The binder covers a surface of CheW, a chemotaxis coupling protein from Effusibacillus, that is made mostly of beta strands. Hydrophobic side chains lie along these strands, with charged residues and loops around them. Everything below, structures and outcomes alike, is computed from models of the interface rather than measured.

Target sequence: MAIETTKAIICKIGQEEYALDVSHVLSIERLQNIRSMPHTEEYMAGIMELRGSVVPVMNLRVWLGFGKAGDVDQDHKRIVVTESNGQKLGLIVDAATDVLDIAKETLQAVEMQQGAREVNQVVNLDGRLILVLNVPNLIKQLDVSIFDNMETA

Starting binder, an 87-residue minibinder: MTREEAFDRLVRALARRVRRAVDDGDEAAIEEARRIFRELLGFDDDEFDAGLEQARRSDDPSIPFLLYARGNRAYEDVLDELERELQ

Computed backbone of the complex, before any changes:
């Protein structure tokens, strides 16, 4: 009997774990070389150049409402570079060290409050409650197109 | 074969060697692989340990090795070297 599964990278943000479908993840970068941009939302950390493209980078901790103050080790922080429909978005996370197979029948739909609608599923794996981050929805919500004009020519 | 495909095949081959070393309980081979990932692909210990832990749980630990390798500063240098070798 075959169980339908999906592979997800597990990211830590504060005390919580978030799953991102690996199919939307291009790379995991070290937290460095982010150029700040003035007059952007607090959750926008800036931009990075990635192989000829300009990629906006957001602080997922801030976006989710946990604030900028963190007790995390800078050496463990990473930028998870995501992509959906040709648009790239870098996500600063506290750690990104685990990959799990998630059986689709263990996913449960949730309705999240405003500002977190991109978290629309949850899974419980042996007492670990893991929130599923919908990358396509997040990218749509952020209107990352405002950074398209900054692509290198 | 593109240099990106050659890169992925290289990393997958190295990941399989890590899995084999774990299966064999060969700690010296694991440490040799750590050195290779560090010196060739620029990994730090946390990045290698993520892949190593995957290798202890799964037959194919390639995903974390690939995602970290693609995000490393050495990536472009290794791609350039592979392109020269494919000529």
């Amino acid at each position: 009997m075959a169980i339908e599964t999906t592979k997800a990278i597990i990211c830590k943000i504060g005390q919580e774990e978030y799953a991102l479908d690996v199919s939307h993840v291009l790379s995991i970068e070290r937290l460095q070389n982010i150029r700040s941009m003035p007059h952007t939302e607090e959750y926008m950390a800036g931009i990075m150049e990635l192989r000829g493209s300009v990629v906006p980078v957001m602080n997922l901790r801030v976006w989710l409402g946990f604030g900028k103050a963190g007790d995390v080790d800078q050496d463990h922080k990473r930028i998870v570079v995501t992509e959906s429909n040709g648009q790239k978005l870098g996500l600063i996370v506290d750690a990104a060290t685990d990959v799990l197979d998630i059986a689709k029948e263990t996913l449960q739909a949730v309705e999240m409050q405003q500002g977190a609608r991109e978290v629309n599923q949850v899974v419980n794996l042996d007492g670990r409650l893991i929130l599923v981050l919908n990358v396509p929805n997040l990218i749509k919500q952020l209107d990352v197109s405002i950074f398209d004009n900054m692509e290198t020519a | 074969m593109t240099r990106e495909e050659a890169f992925d095949r290289l990393v997958r081959a190295l990941a399989r060697r890590v899995r084999r070393a774990v299966d064999d309980g060969d700690e010296a081979a694991i440490e040799e692989a750590r050195r290779i990932f560090r010196e060739l692909l620029g990994f730090d210990d946390d990045e290698f340990d993520a892949g190593l832990e995957q290798a202890r749980r799964s037959d194919d630990p390639s995903i974390p090795f690939l995602l970290y390798a693609r995000g490393n500063r050495a990536y472009e240098d290794v791609l350039d070297e592979l392109e020269r070798e494919l000529q």

The first mutant changes binder phenylalanine 43 to glycine. Phe43 sits in the loop before helix 3 and only grazes target Arg30. With this edit, the predicted affinity falls sharply. No reliable bound arrangement emerges. So small a contact hardly explains that, but the ring may support the binder's own fold, and glycine could loosen a loop whose Gly42 and Asp44 both engage the target.

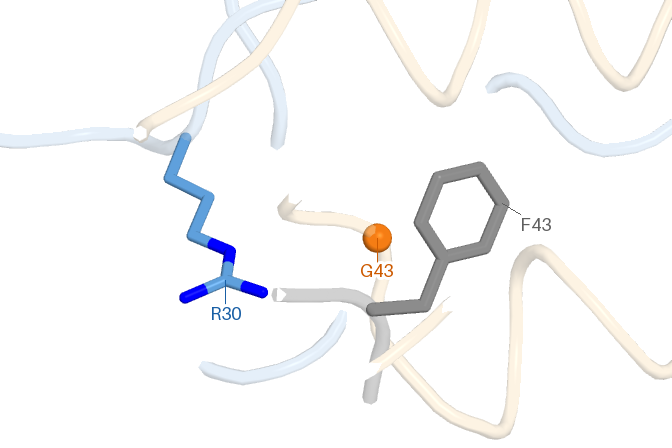
Phenylalanine 43 to glycine, laid onto the earlier pose near target Arg30, with the old side chain gray, the new one orange and target residues blue. Each close-up shows one of several predicted models, with close polar atoms joined by dashes; the text goes by what most predictions agree on, which may be fewer bonds.

Next is aspartate 46 to phenylalanine, in helix 3, where the binder's Asp46 hydrogen-bonds to target His76. If this edit is engineered in, the target is expected to find the binder a tighter partner. The ring lies against target His76, Arg78 and Thr97, and covering these side chains probably repays the lost hydrogen bond, even though binder Arg73 now approaches the similarly charged target Arg30. This mutant becomes the working design.

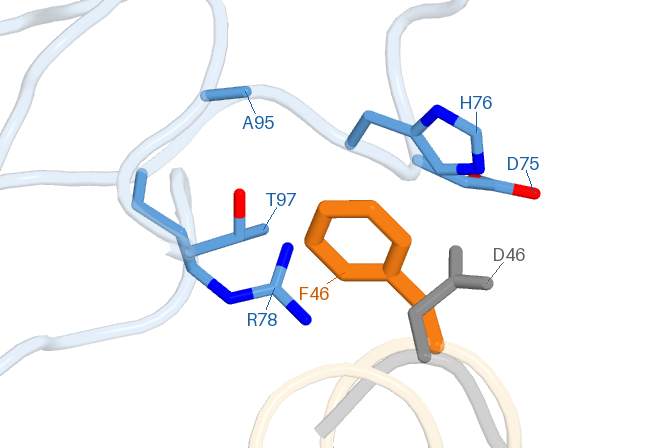
Aspartate 46 to phenylalanine, with target Asp75, His76, Arg78, Ala95 and Thr97.

Binder Ala55, also in helix 3, has no lasting contact with the target. Alanine 55 to leucine: a worse binder in the prediction. Leucine makes no steady contact either, but binder Asp59 ends up near target Asp101. The larger side chain may shift the following loop and bring these negative charges together, though that is a tentative explanation. Alanine stays.

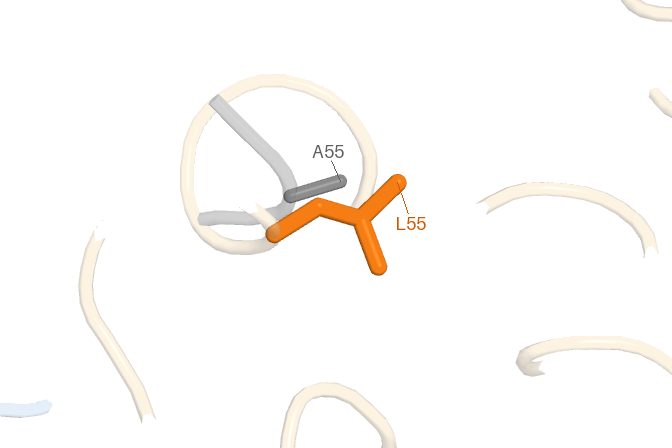
Alanine 55 to leucine, with no target residue near enough to draw.

In helix 5, binder Glu76 rests against target Arg51. Changing glutamate 76 to tyrosine is likely neutral for binding, relative to the working design. Tyrosine keeps that packing and adds a hydrogen bond to the Arg51 backbone. An exposed hydrogen bond may be worth little more than the bonds to water it replaces, and the edit is not kept.

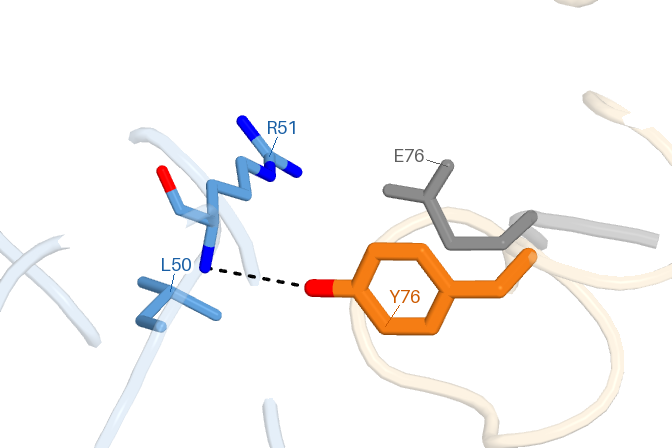
Glutamate 76 to tyrosine, with target Leu50 and Arg51.

Aspartate 44 to tyrosine replaces a binder loop residue that forms a salt bridge with target Arg78. Modelled against the target, this mutant shows a loss in affinity. Tyrosine leans on target Arg30 instead, while binder Phe46 and Glu47 stop packing on Arg78 and Ala50 leaves target Thr97. New hydrogen bonds from binder Arg57 and Asn72 do not compensate. The aspartate seems to help hold helix 3 in place, and it stays.

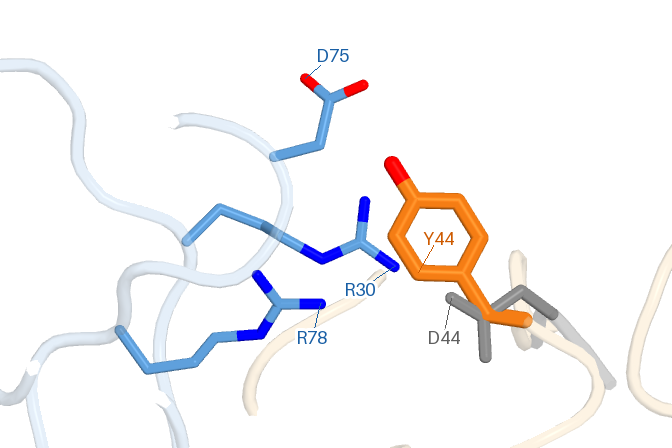
Aspartate 44 to tyrosine, with the old binder laid onto the new pose and target Arg30, Asp75 and Arg78 drawn.

Binder Leu67, in helix 4, packs against target Val25 and Ile28 and shares a backbone-to-backbone hydrogen bond with Ile28. With leucine 67 to isoleucine, the computed affinity drops steeply. The model cannot settle on a convincing complex. Isoleucine is just as large and hydrophobic, but it branches right beside the backbone, which may spoil the close fit against the strand.

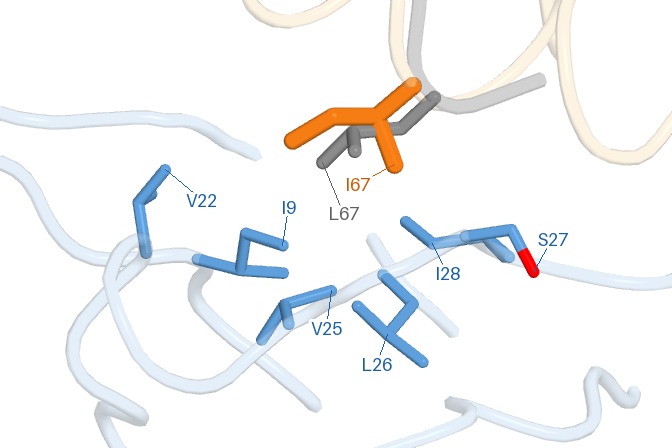
Leucine 67 to isoleucine, with target Ile9, Val22, Val25, Leu26, Ser27 and Ile28.

Leucine 67 to threonine swaps out the same side chain on Val25 and Ile28. Given this edit, the target is predicted to find the binder a much looser partner. Threonine touches target Ser27 and Ile28, but the Val25 contact and the backbone hydrogen bond are gone, and new polar contacts from binder Asp44 and Gln54 do not rescue it. Both replacements branch at the beta carbon, suggesting that leucine's shape matters. Leu67 is retained.

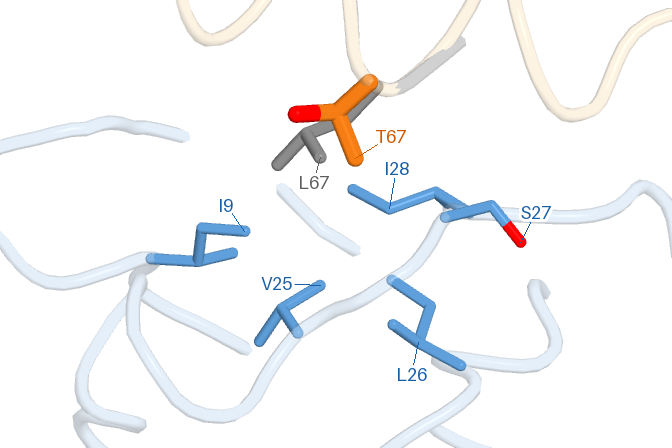
Leucine 67 to threonine, with target Ile9, Val25, Leu26, Ser27 and Ile28.

Back in helix 3, the binder's Phe46 covers target His76, Arg78 and Thr97. Phenylalanine 46 to serine: a far worse binder, as modelled. Serine only brushes Arg78, and binder Glu47 and Ala50 lose their packing on Arg78 and Thr97. It is probably too small to fill this site or steady its neighbours, so the ring remains.

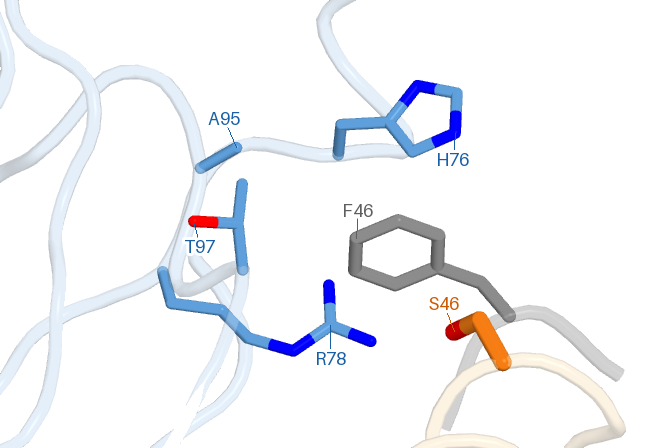
Phenylalanine 46 to serine, with target His76, Arg78, Ala95 and Thr97.

Leucine 10 to alanine is an edit in binder helix 1, at a position with no persistent target contact. Relative to the working design, it is predicted to be beneficial for binding. Alanine makes no steady contact either. Binder Arg73 no longer crowds target Arg30, while binder Tyr75 and Glu76 come off target Arg51. A small repacking of the helices could be relieving charge repulsion, but the contacts do not establish the cause. The working design now carries Ala10 and Phe46.

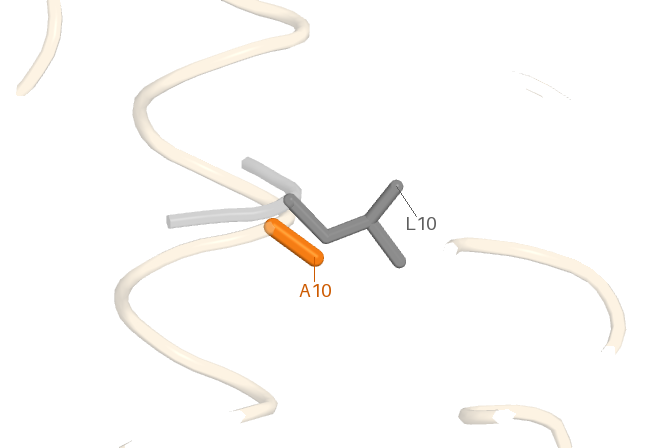
Leucine 10 to alanine, with no target residue within drawing range.

Binder Gly71, in helix 4, lightly touches target Ser27, Ile28 and Glu29. The mutant glycine 71 to alanine, evaluated against the target, shows a large predicted loss in affinity. The added methyl group packs on Glu29. Alanine usually suits a helix better than glycine, but here the absence of a side chain may be what lets the helix lie close to the strand. Glycine stays.

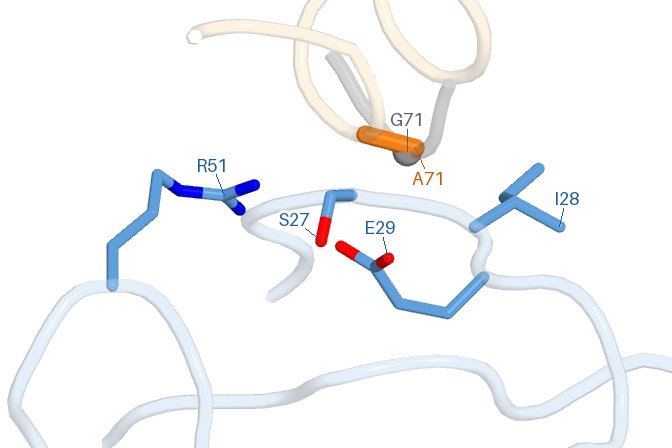
Glycine 71 to alanine, with target Ser27, Ile28, Glu29 and Arg51.

Phenylalanine 46 to threonine removes the binder's ring from the site formed by target His76, Arg78 and Thr97. With this edit, the modelled affinity falls. Threonine reaches only Thr97, and binder Glu47 and Ala50 again lose packing. Binder Glu4 gains a salt bridge with target Arg51, and Gln54 and Arg57 gain hydrogen bonds, but Arg57 gives up its salt bridge with target Asp98. These scattered gains apparently cannot replace the ring, which is kept.

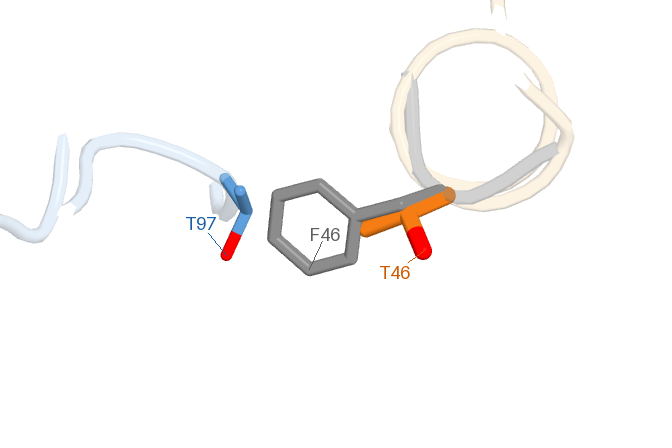
Phenylalanine 46 to threonine, with the old binder laid onto the new pose beside target Thr97.

In the working design, Arg70 of helix 4 hydrogen-bonds to the backbone of target Leu26. If arginine 70 to glutamate is built in, the target is expected to find the binder a far looser partner. Glutamate packs on target Ser27 and Arg51 and even forms a salt bridge with Arg51. However, it cannot donate a hydrogen bond to a backbone carbonyl as arginine can, and that link to the strand may be worth more than the new ion pair. Arg70 remains.

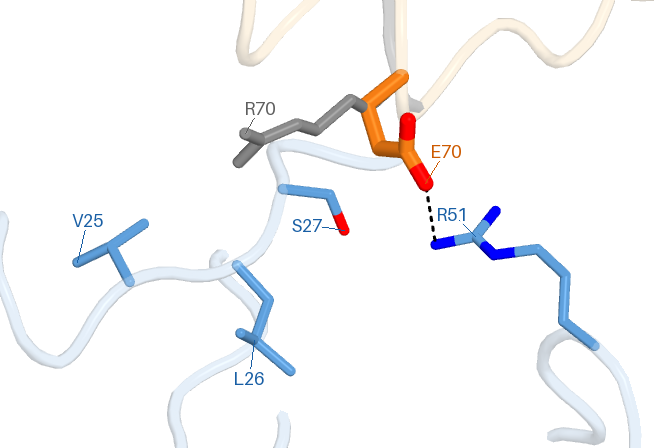
Arginine 70 to glutamate, with target Val25, Leu26, Ser27 and Arg51.

Binder Glu47, in helix 3, forms salt bridges with target Arg30 and Arg78 and also packs on Arg78. Glutamate 47 to arginine: a much worse binder by prediction. No dependable docking is found. The likely reason is electrostatic, since the edit removes the charge that pairs with those arginines and puts another positive charge between them. The working design keeps its glutamate.

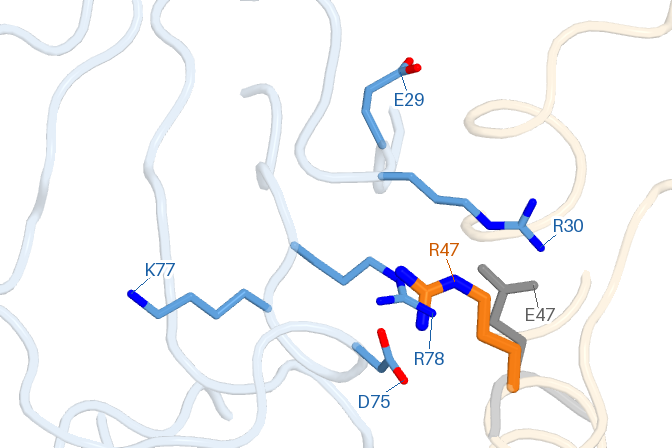
Glutamate 47 to arginine, laid onto the earlier pose, with target Glu29, Arg30, Asp75, Lys77 and Arg78.

Phenylalanine 46 to asparagine puts an amide where the binder's ring meets target His76, Arg78 and Thr97. Compared with the working design, this is predicted to be detrimental to binding. Asparagine holds no steady contact, and binder Glu47, Ala50 and Ile63 lose packing, despite new contacts from Gln54, Arg57 and Leu67. Aspartate, serine, threonine and asparagine all trail phenylalanine, which suggests that the site favors a broad nonpolar face. Phe46 stays.

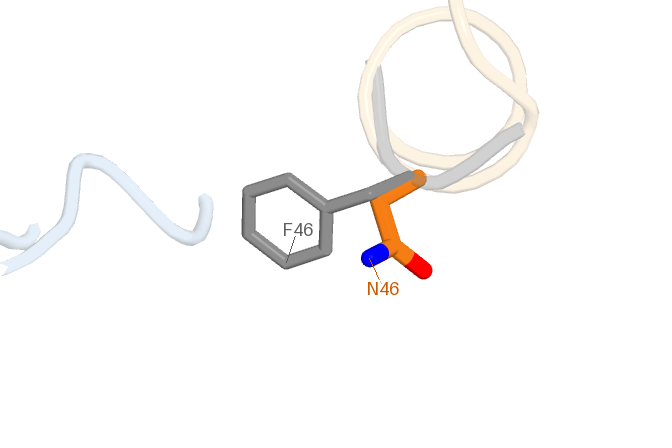
Phenylalanine 46 to asparagine, with the old binder laid onto the new pose and no target residue close enough to show.

Binder Pro64, early in helix 4, packs against target Val99. Proline 64 to leucine, modelled with the target, gives a gain in affinity. Leucine reaches target Asp98 as well as Val99, and binder Asp59 forms a salt bridge with target Lys7, though it also nears Asp101. Binder Phe46 and Ala50 leave Thr97, and Gln54 loses its hydrogen bond to the Val99 backbone. Fuller coverage of the strand and the new salt bridge plausibly outweigh these costs. Leu64 joins the working design.

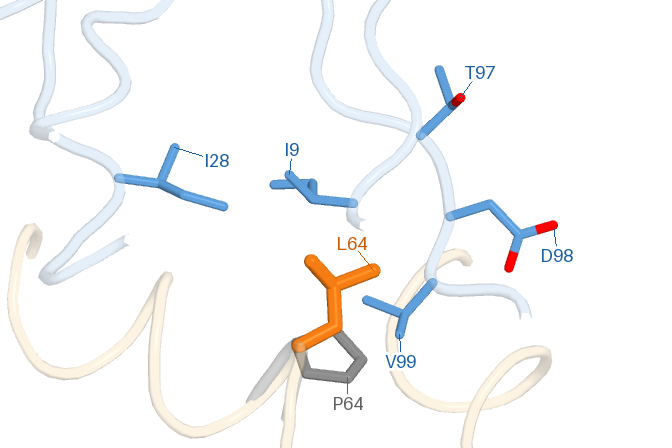
Proline 64 to leucine, with target Ile9, Ile28, Thr97, Asp98 and Val99.

Glycine 71 to asparagine adds a polar side chain where the binder skims target Ser27, Ile28 and Glu29. With this edit, the predicted affinity goes down. Asparagine packs on Glu29 and hydrogen-bonds to the backbone of target Arg30, and binder Ala50 regains Thr97. As with alanine, a side chain here may obstruct the helix's approach, with the hydrogen bond perhaps repaying part of the cost. The edit is dropped.

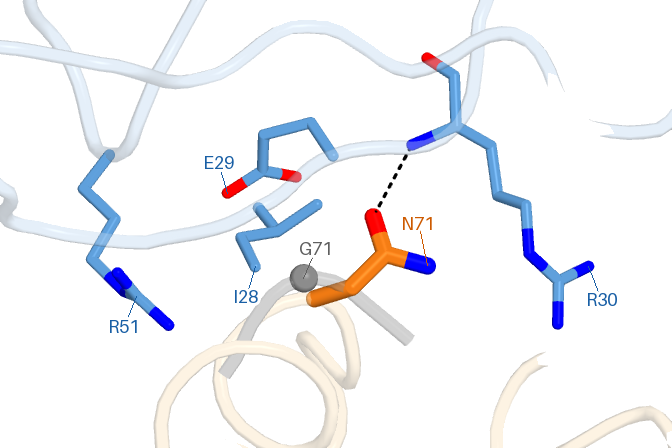
Glycine 71 to asparagine, with target Ile28, Glu29, Arg30 and Arg51.

The best design overall combines leucine 10 to alanine, aspartate 46 to phenylalanine and proline 64 to leucine. It is predicted to bind far better than the starting binder, with a confidently modelled interface.

Final sequence: MTREEAFDRAVRALARRVRRAVDDGDEAAIEEARRIFRELLGFDDFEFDAGLEQARRSDDPSILFLLYARGNRAYEDVLDELERELQ

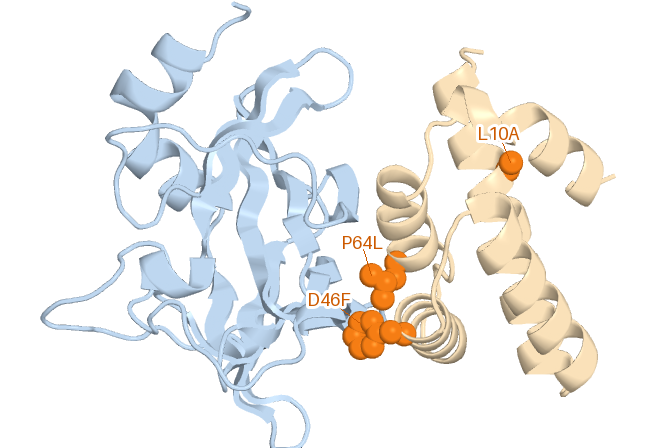
The whole final complex, with the target pale blue, the binder pale orange and the side chains that differ from the start as orange spheres.

For this target, the predictions favor a helix lying close along the strands, with well-fitted hydrophobic side chains. Binder Leu67 sits on target Val25 and Ile28, Leu64 on Asp98 and Val99, and the untested Ile63 and Tyr68 extend that packing. Position 71 does best as glycine, and position 70 as an arginine that reaches the target's Leu26 backbone. Beside this helix, the models favor acidic residues at binder positions 44 and 47 for target Arg78 and Arg30, and an aromatic ring at 46 against target His76. Away from the interface, they prefer alanine to leucine at 10 and 55, and phenylalanine to glycine at the barely contacting position 43.

The things to avoid, by these predictions, are beta-branched residues at 67, small polar residues at 46, a side chain at 71 and reversed charges at 47 or 70. An added hydrogen bond or salt bridge is not enough by itself, since several mutants gain one and are still predicted to bind less well.